The target is a class A beta-lactamase catalytic domain-containing protein from Actinomycetes: MRSQTEWSILAVEADTGEVLIESDPDLLLPTASVGKVFLLHHLAELLDEDESLGRLLLRKDSVEPVADSGLWQHLDVPALTLNDCARLVGAVSDNLATNVLLDHVGLAPVQAVASRLAPGGSMLNDSVRDVRTPEDPPTLSLGCAADWVAYFRTPHPTVLSWLAPATDLSMVSSAFGLDPLAHTGPVPTDLANRLQVWSKTGTDDGVRAEVGLLDVAGRRAAYAVICRFEGEVVPVLGQMRAYGTLLLDVLQGG

The starting binder is a nanobody of 122 residues: ELQLVESGGGLVQAGGSLTVSCAASGRTIFTLDLAWSRQAPGKERELVAGIDEDGLTLYADTVKGRFTISRDNAKNTLYLQMNSLKPEDTAMYYCAATDGYLFTKVENYDYWGQGTQVTVSG

In silico complex, binder last:
Amino acid sequence: MRSQTEWSILAVEADTGEVLIESDPDLLLPTASVGKVFLLHHLAELLDEDESLGRLLLRKDSVEPVADSGLWQHLDVPALTLNDCARLVGAVSDNLATNVLLDHVGLAPVQAVASRLAPGGSMLNDSVRDVRTPEDPPTLSLGCAADWVAYFRTPHPTVLSWLAPATDLSMVSSAFGLDPLAHTGPVPTDLANRLQVWSKTGTDDGVRAEVGLLDVAGRRAAYAVICRFEGEVVPVLGQMRAYGTLLLDVLQGG
Amino acid sequence: ELQLVESGGGLVQAGGSLTVSCAASGRTIFTLDLAWSRQAPGKERELVAGIDEDGLTLYADTVKGRFTISRDNAKNTLYLQMNSLKPEDTAMYYCAATDGYLFTKVENYDYWGQGTQVTVSG
């Protein structure tokens, strides 16, 4: 074994539900930022009821500053639309945008969404924090592969649009040969040969997770690869890329 | 010098069950990805099931829900439990291993056993 690792893995053909690969798909593990997808789904449902909410301006200073992932903490602009906050969460896992959105809509409604969508117990437990105390939830999110695969078989199309420009292609998606900064443009392409991914990653000490939808020339796999580990991360990323390579192999007829 | 030796094949009635085993020697299997394949008369060898060193599994469509691959690293042994057997499962069953990664094509496996015959009648 490369590291002391625990895996929750599932991939299915999205249209049929046929299992392609699996290992402990019901095992609930820390997933760090993957749980932000429940926030995005809640926002998408609100926009279904009132599209104009997407143009609502939300202020950076409505929450305490937070560090790590994202761009908004580094920008001068004091307010962004709800849509732009969601785009930042999807594209760069923006922590400040996450907390501004959670302050606006509330964590409890997002958790109600997770309870409805994720019978295996996947959940967004908290807002993003720079430091967690013993009184805080111990993890930002928990998840199992089965819950996330079920989601990505029939994902909300608005959530997919926010995930499409995701820049973190360092894990499973590293096998796909895409440019992390330019894989979803309006650039004309031969769509029959296009490999496209919509994914969300989670990164924390001892945690690497990626969930999403992969399309290879019209064949689609909903997948989740979740790892908790001790030791060095580079071997874990190598194994996650190997699972991405296997997923491509299986989708290409096998 | 990894050597793989299959056993447990035989004649079984349709609807029955059978377990085939693959004993490895010369090397431990705990760092290897493993597979079962089969070859029916007049047909090409096909992958039936695979299991990686972390326990991730995959199966051919024709056997999903009926066959279970497992490994016991302490006994240096790979297993295939076959339930609800059908006459079309009749084949020579081969154990395979690779130092590389699990793959759906038989060409990616470096080590092979001699096979054990499974015949499903009725």

The site combines target strands carrying W7, I9 and I21 to S23 with a helical surface carrying Q239, Y243, L246 and D249. The binder's CDR2 loop spans both, its CDR3 loop lies against the helical part, and its framework K64 forms a salt bridge with target E18. Residues are numbered sequentially along each chain, not by an antibody scheme. All structures and outcomes here are computed, and would need experiments to confirm them.

Is the T57Y variant predicted to bind better than the starting design? No, it is predicted to be far worse. In CDR2, T57 makes a backbone-to-backbone hydrogen bond with target E22, and with tyrosine the binder has no reliable placement. Tyrosine has the same backbone groups, so its bulk may be what disturbs the pairing.

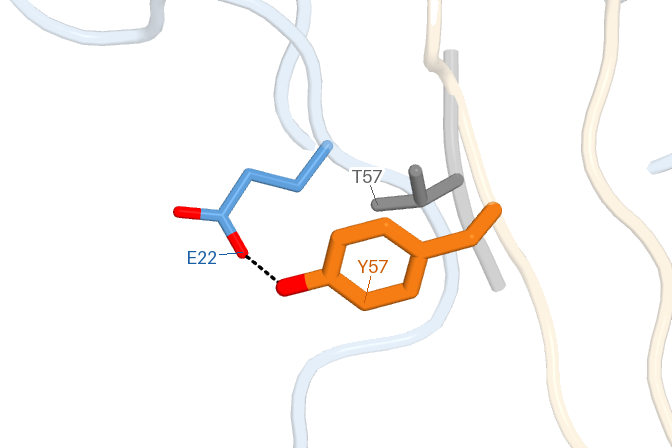
T57Y beside target E22, with the old side chain gray, the new one orange and the target's residues blue. The close-ups each come from a single predicted structure, whose polar contacts are dashed; the text follows the consensus of the predictions, so the two can differ.

True or false: G55T, also in CDR2, would favor binding. False; predicted binding falls sharply. G55 only grazes target E22 and S23, and the threonine variant cannot be positioned with confidence. The loop may need glycine's small size or its backbone freedom.

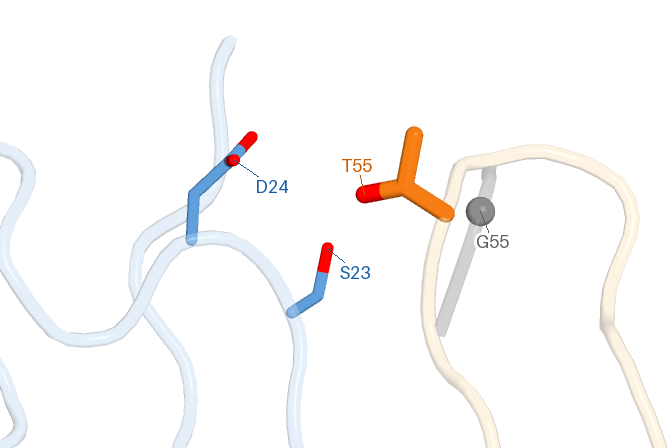
G55T laid onto the earlier design's pose, near target S23 and D24.

Is T104Y worth synthesizing if the goal is tighter binding? No, it is expected to bind much worse. T104 in CDR3 hydrogen bonds to target D249 and rests against D249 and G254. Tyrosine leaves the pose uncertain, perhaps because its ring needs too much room.

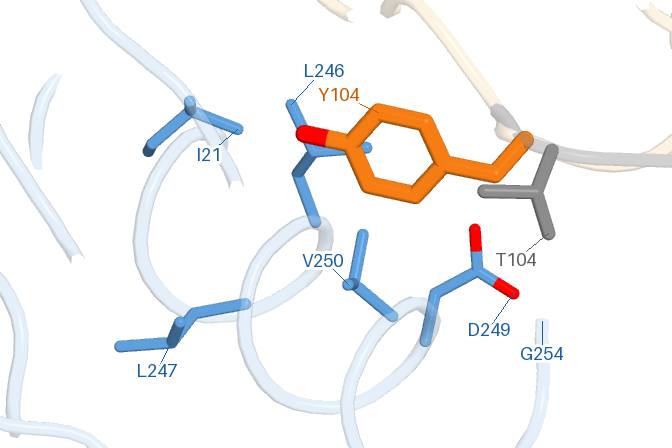
T104Y laid onto the earlier design's pose, near target L246, D249, V250 and G254.

Is E53V predicted to make a better binder? No, a far weaker one. E53 in CDR2 lies against target M1 and forms a salt bridge with R2. Valine cannot pair with that positive charge, though with no dependable pose for the variant, the cause remains open.

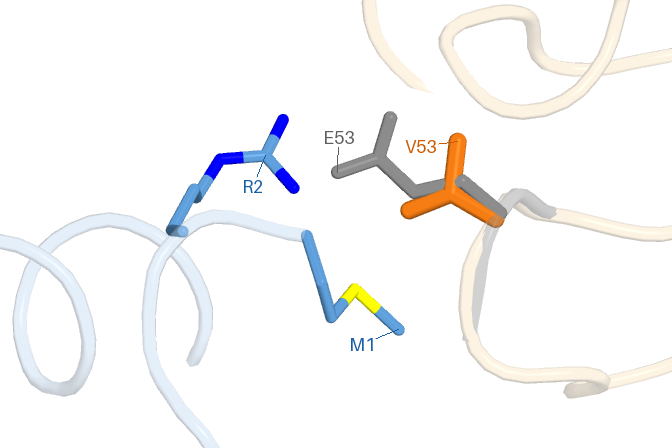
E53V laid onto the earlier design's pose, beside target M1 and R2.

True or false: L56A, F103G and T104V together would favor binding. False; they are predicted to weaken it greatly. Binder L56 nestles among target I9, I21, S23 and Y243, while F103 and T104 in CDR3 meet target D249. The mutations shrink two side chains and remove a hydroxyl, and no convincing complex emerges. This trial cannot assign the blame to any one of them.

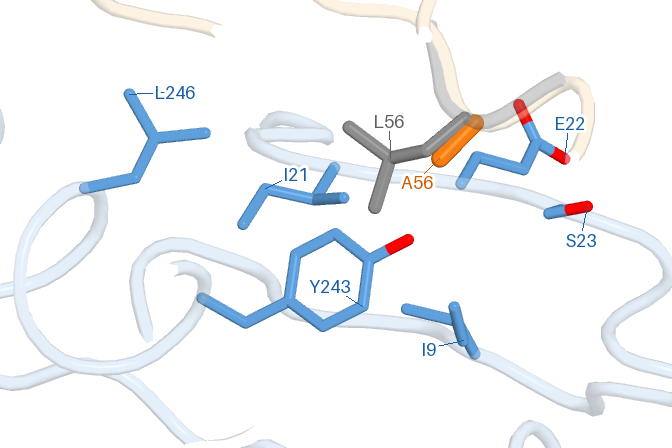
L56A among target I9, I21, S23 and Y243.

Would F103N be worth making for tighter binding? Probably not; predicted binding looks unchanged. The phenyl ring leans on target D249, whereas asparagine only brushes L246, and binder T104 loses its hydrogen bonds and packing with D249 too. Those contacts therefore seem to add little, perhaps because water serves an aspartate just as well.

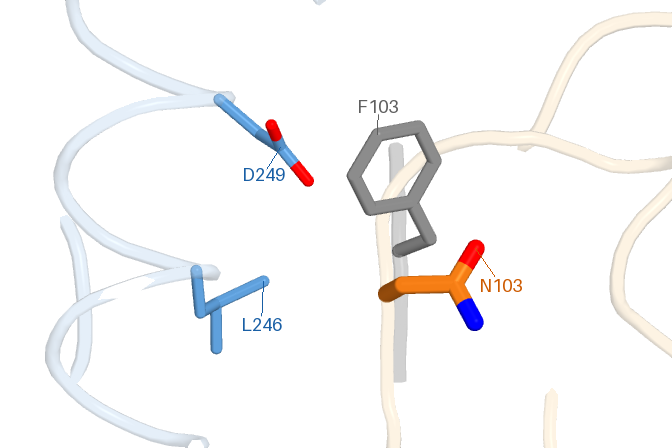
F103N near target L246 and D249.

Is the variant with E53Y, T57N and K105N predicted to be the better binder? No, it is predicted to be much worse. Beforehand, E53 pairs with target R2, T57 bonds to the E22 backbone, and K105 in CDR3 scarcely reaches D249 and G254. The variant has no trustworthy pose, and the three effects cannot be separated.

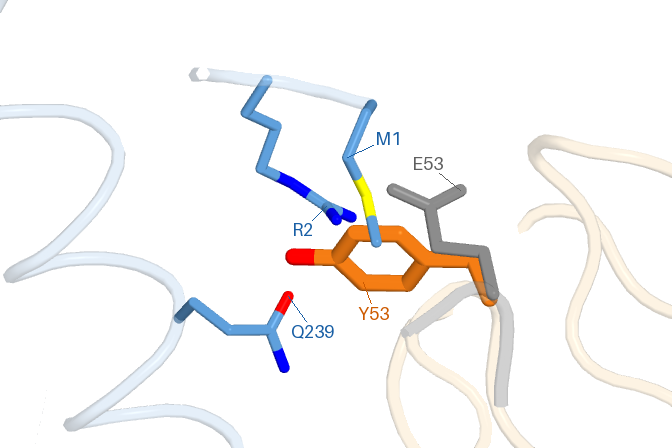
E53Y laid onto the earlier design's pose, near target M1, R2 and Q239.

True or false: L56I would favor binding. False; the predicted loss is large. Leucine fits against target I9, I21, S23 and Y243, but its isomer leaves the binder without a clear position. Isoleucine is similarly hydrophobic but branches closer to the backbone, which suggests that shape matters here.

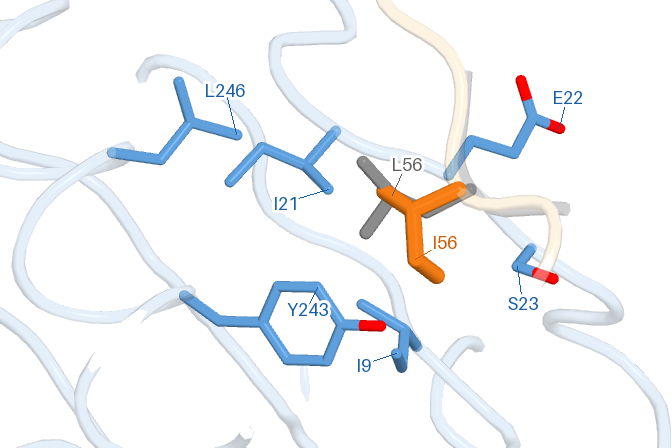
L56I among target I9, I21, S23 and Y243.

Is D54F worth synthesizing for tighter binding? Yes, it likely is, since predicted binding improves. D54 in CDR2 sits against target W7, and phenylalanine keeps that contact while reaching Q239. An aromatic ring plausibly suits tryptophan's broad face better than a carboxylate does. This variant replaces the start as the best design so far.

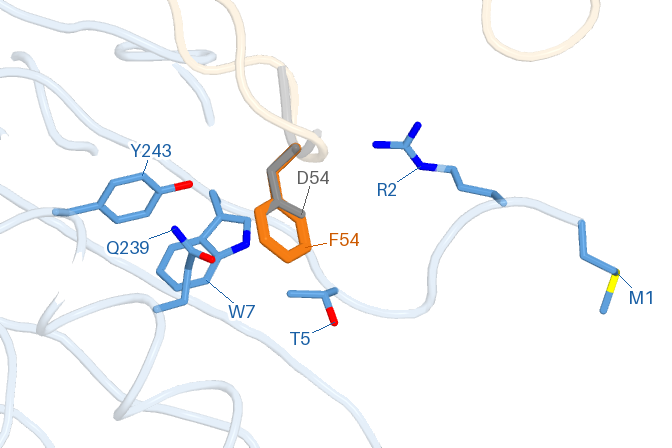
D54F near target W7, Q239 and Y243.

Is adding K105N predicted to give a better binder? No, a far worse one. K105 makes only a glancing contact with target D249, yet with asparagine the pose becomes unreliable. Losing a positive charge near an aspartate might matter, but the contacts do not explain so large a drop.

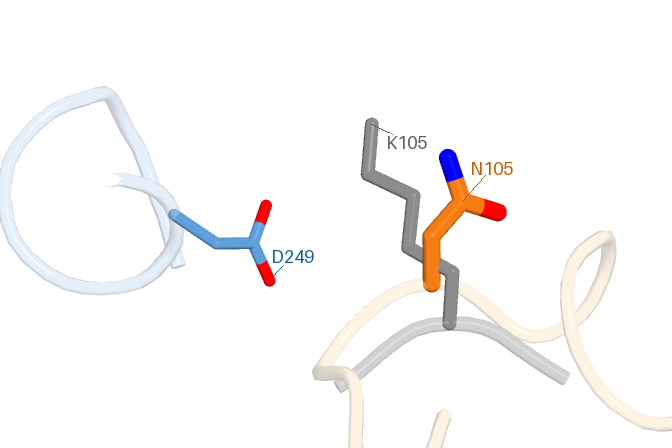
K105N beside target D249.

True or false: relative to the best design so far, F54Y would favor binding. True; it is predicted to bind better, and Y54 is carried forward. The ring still meets target W7 and Q239 and now touches T5 as well. The added hydroxyl may help by extending its reach toward that polar residue.

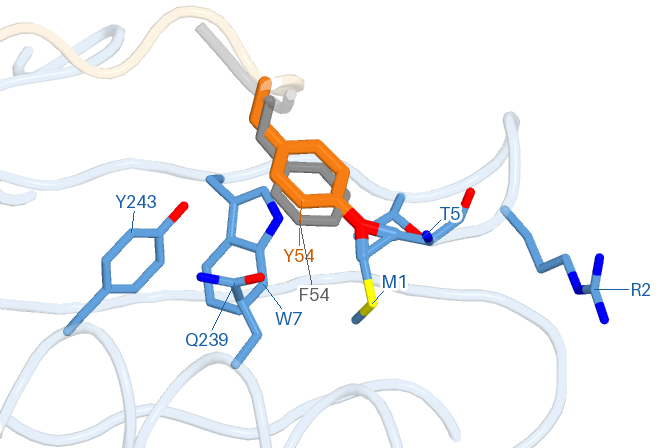
F54Y near target T5, W7 and Q239.

Does L56D merit synthesis as a route to tighter binding? No, it is expected to bind far worse. In the best design so far, L56 contacts target I9, I21 and Y243, and aspartate yields no credible complex. Burying a charge among these largely nonpolar side chains is probably costly.

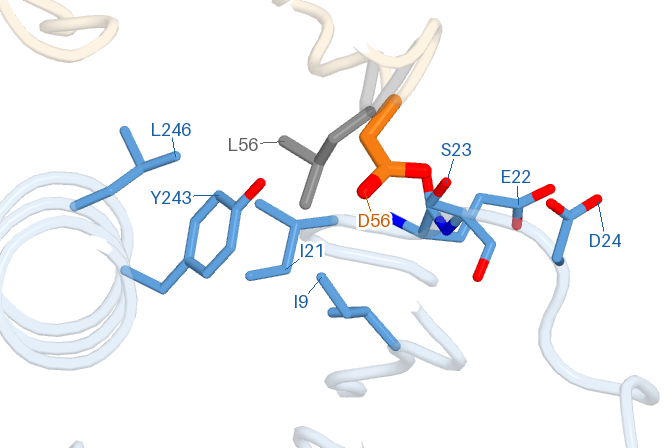
L56D laid onto the earlier design's pose, among target I9, I21 and Y243.

Is the E53L variant predicted to be the better binder? No, it is predicted to be much weaker. E53 has no stable target contact at this stage, yet leucine leaves the binder's placement in doubt. A lost salt bridge therefore cannot explain both this trial and E53V. The position may simply tolerate hydrophobic side chains poorly.

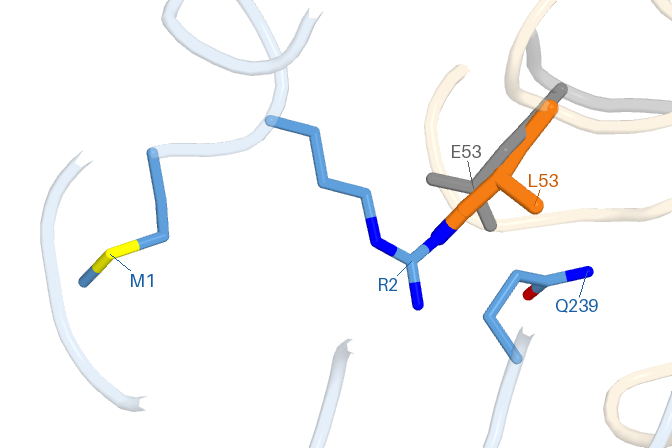
E53L near target M1, R2 and Q239.

True or false: L56A, L58F and F103G together would favor binding. True; the predicted gain is large, and all three join Y54 in the best design so far. In CDR2, L58 touches target L246, while F58 covers both L246 and V250. A56 keeps target Y243 but gives up I9 and I21. G103 trades contacts with target T245 and D249 for a light touch on L246, and binder T104 loses its hydrogen bonds to D249.

The larger ring at 58 may cover the helix's hydrophobic surface better while the smaller residues let the loops settle. L56A and F103G fare badly alongside T104V in the starting design, so context matters, and no mutation earns the credit alone.

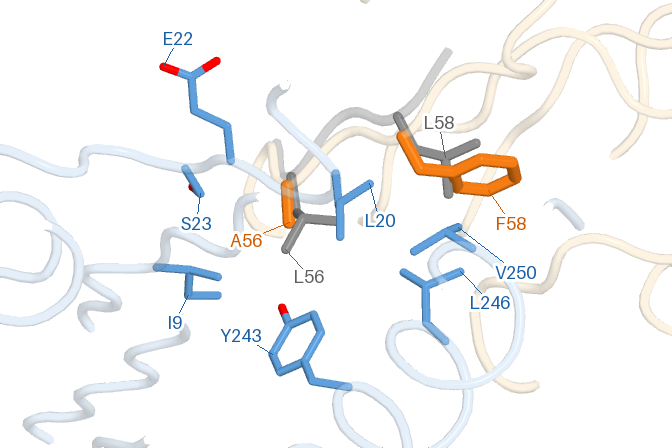
L56A and L58F near target I9, Y243, L246 and V250.

Is Y54F now worth synthesizing for tighter binding? Probably not; computed binding is about the same, so Y54 stays. Phenylalanine loses target T5 but retains W7 and Q239. The ring seems to do most of the work, with the hydroxyl's value depending on the rest of the binder.

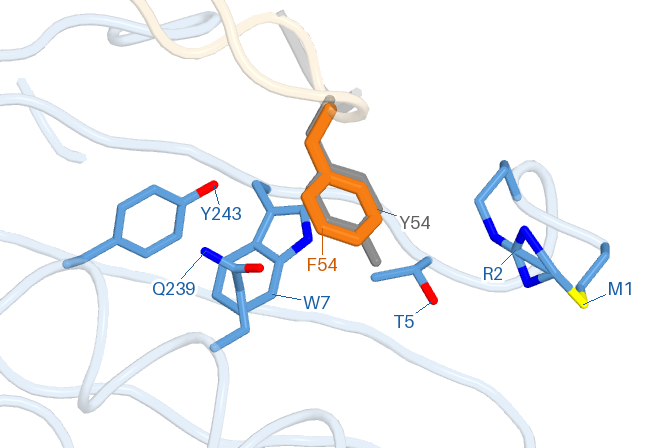
Y54F near target T5, W7 and Q239.

Is the variant with Y54W, F58Y and G103D predicted to bind better? No, it is predicted to be far worse. W54 keeps tyrosine's contacts and adds hydrogen bonds to target R2 and Q239, Y58 still covers L246 and V250, and binder K105 gains a salt bridge with D249. However, D103 brings a negative charge close to that same target aspartate. Repulsion there, or a hydroxyl on the hydrophobic patch, may outweigh the added contacts, though this trial isolates neither.

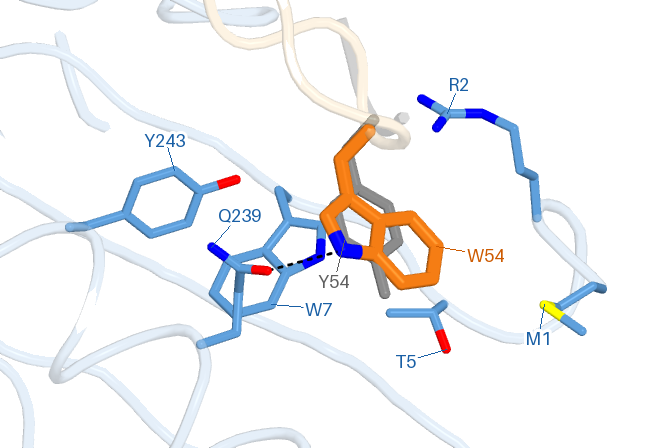
Y54W near target R2, T5, W7 and Q239.

True or false: E53N, Y101I and G103F together would favor binding. False; predicted binding is much poorer. N53 skims target R2, where glutamate has no lasting contact. In CDR3, Y101 lies across target G238, Q239 and A242, whereas I101 meets A242 and T245, and F103 regains T245 and D249.

Elsewhere, binder D52 and T104 gain hydrogen bonds to target Q239 and D249 respectively, and binder L102 reaches L246, but F58 loses target V250. Lost aromatic packing at 101 and 58 could explain the decline, as could replacing E53.

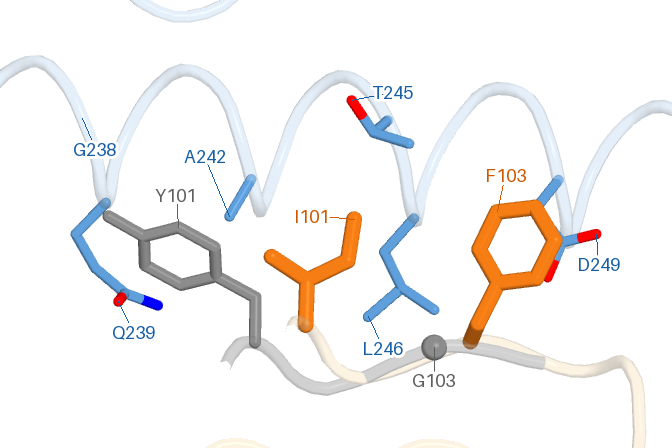
Y101I and G103F near target G238, Q239, A242, T245 and D249.

The best design overall carries D54Y, L56A, L58F and F103G, has a confidently modelled interface, and is predicted to bind far better than the start: ELQLVESGGGLVQAGGSLTVSCAASGRTIFTLDLAWSRQAPGKERELVAGIDEYGATFYADTVKGRFTISRDNAKNTLYLQMNSLKPEDTAMYYCAATDGYLGTKVENYDYWGQGTQVTVSG

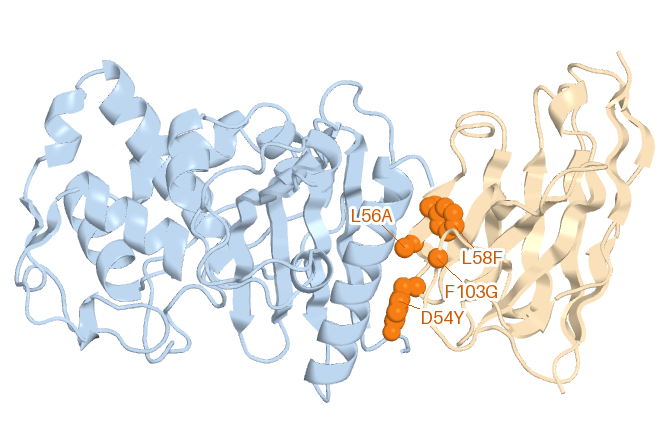
The whole final complex, with the target pale blue, the binder pale orange and the side chains that differ from the start as orange spheres.

Against this target, the predictions favor an interface carried largely by CDR2. They prefer tyrosine or phenylalanine at binder position 54, against target W7 and Q239, and phenylalanine at 58, over L246 and V250, in combination with small A56 and G103. Binder Y101 adds a ring along the helix, D52 hydrogen bonds to target Y243, T57 pairs with the E22 backbone, and K64 forms a salt bridge with E18, although no trial varies D52 or K64.

The predictions also favor keeping binder E53, G55, T57, T104 and K105, even where their contacts look slight. They argue against hydrophobic replacements at 53, large rings at 57 or 104, isoleucine or aspartate at 56 and, less certainly, a negative charge beside target D249. Well-placed rings with small neighbours appear to suit this site better than extra hydrogen bonds do.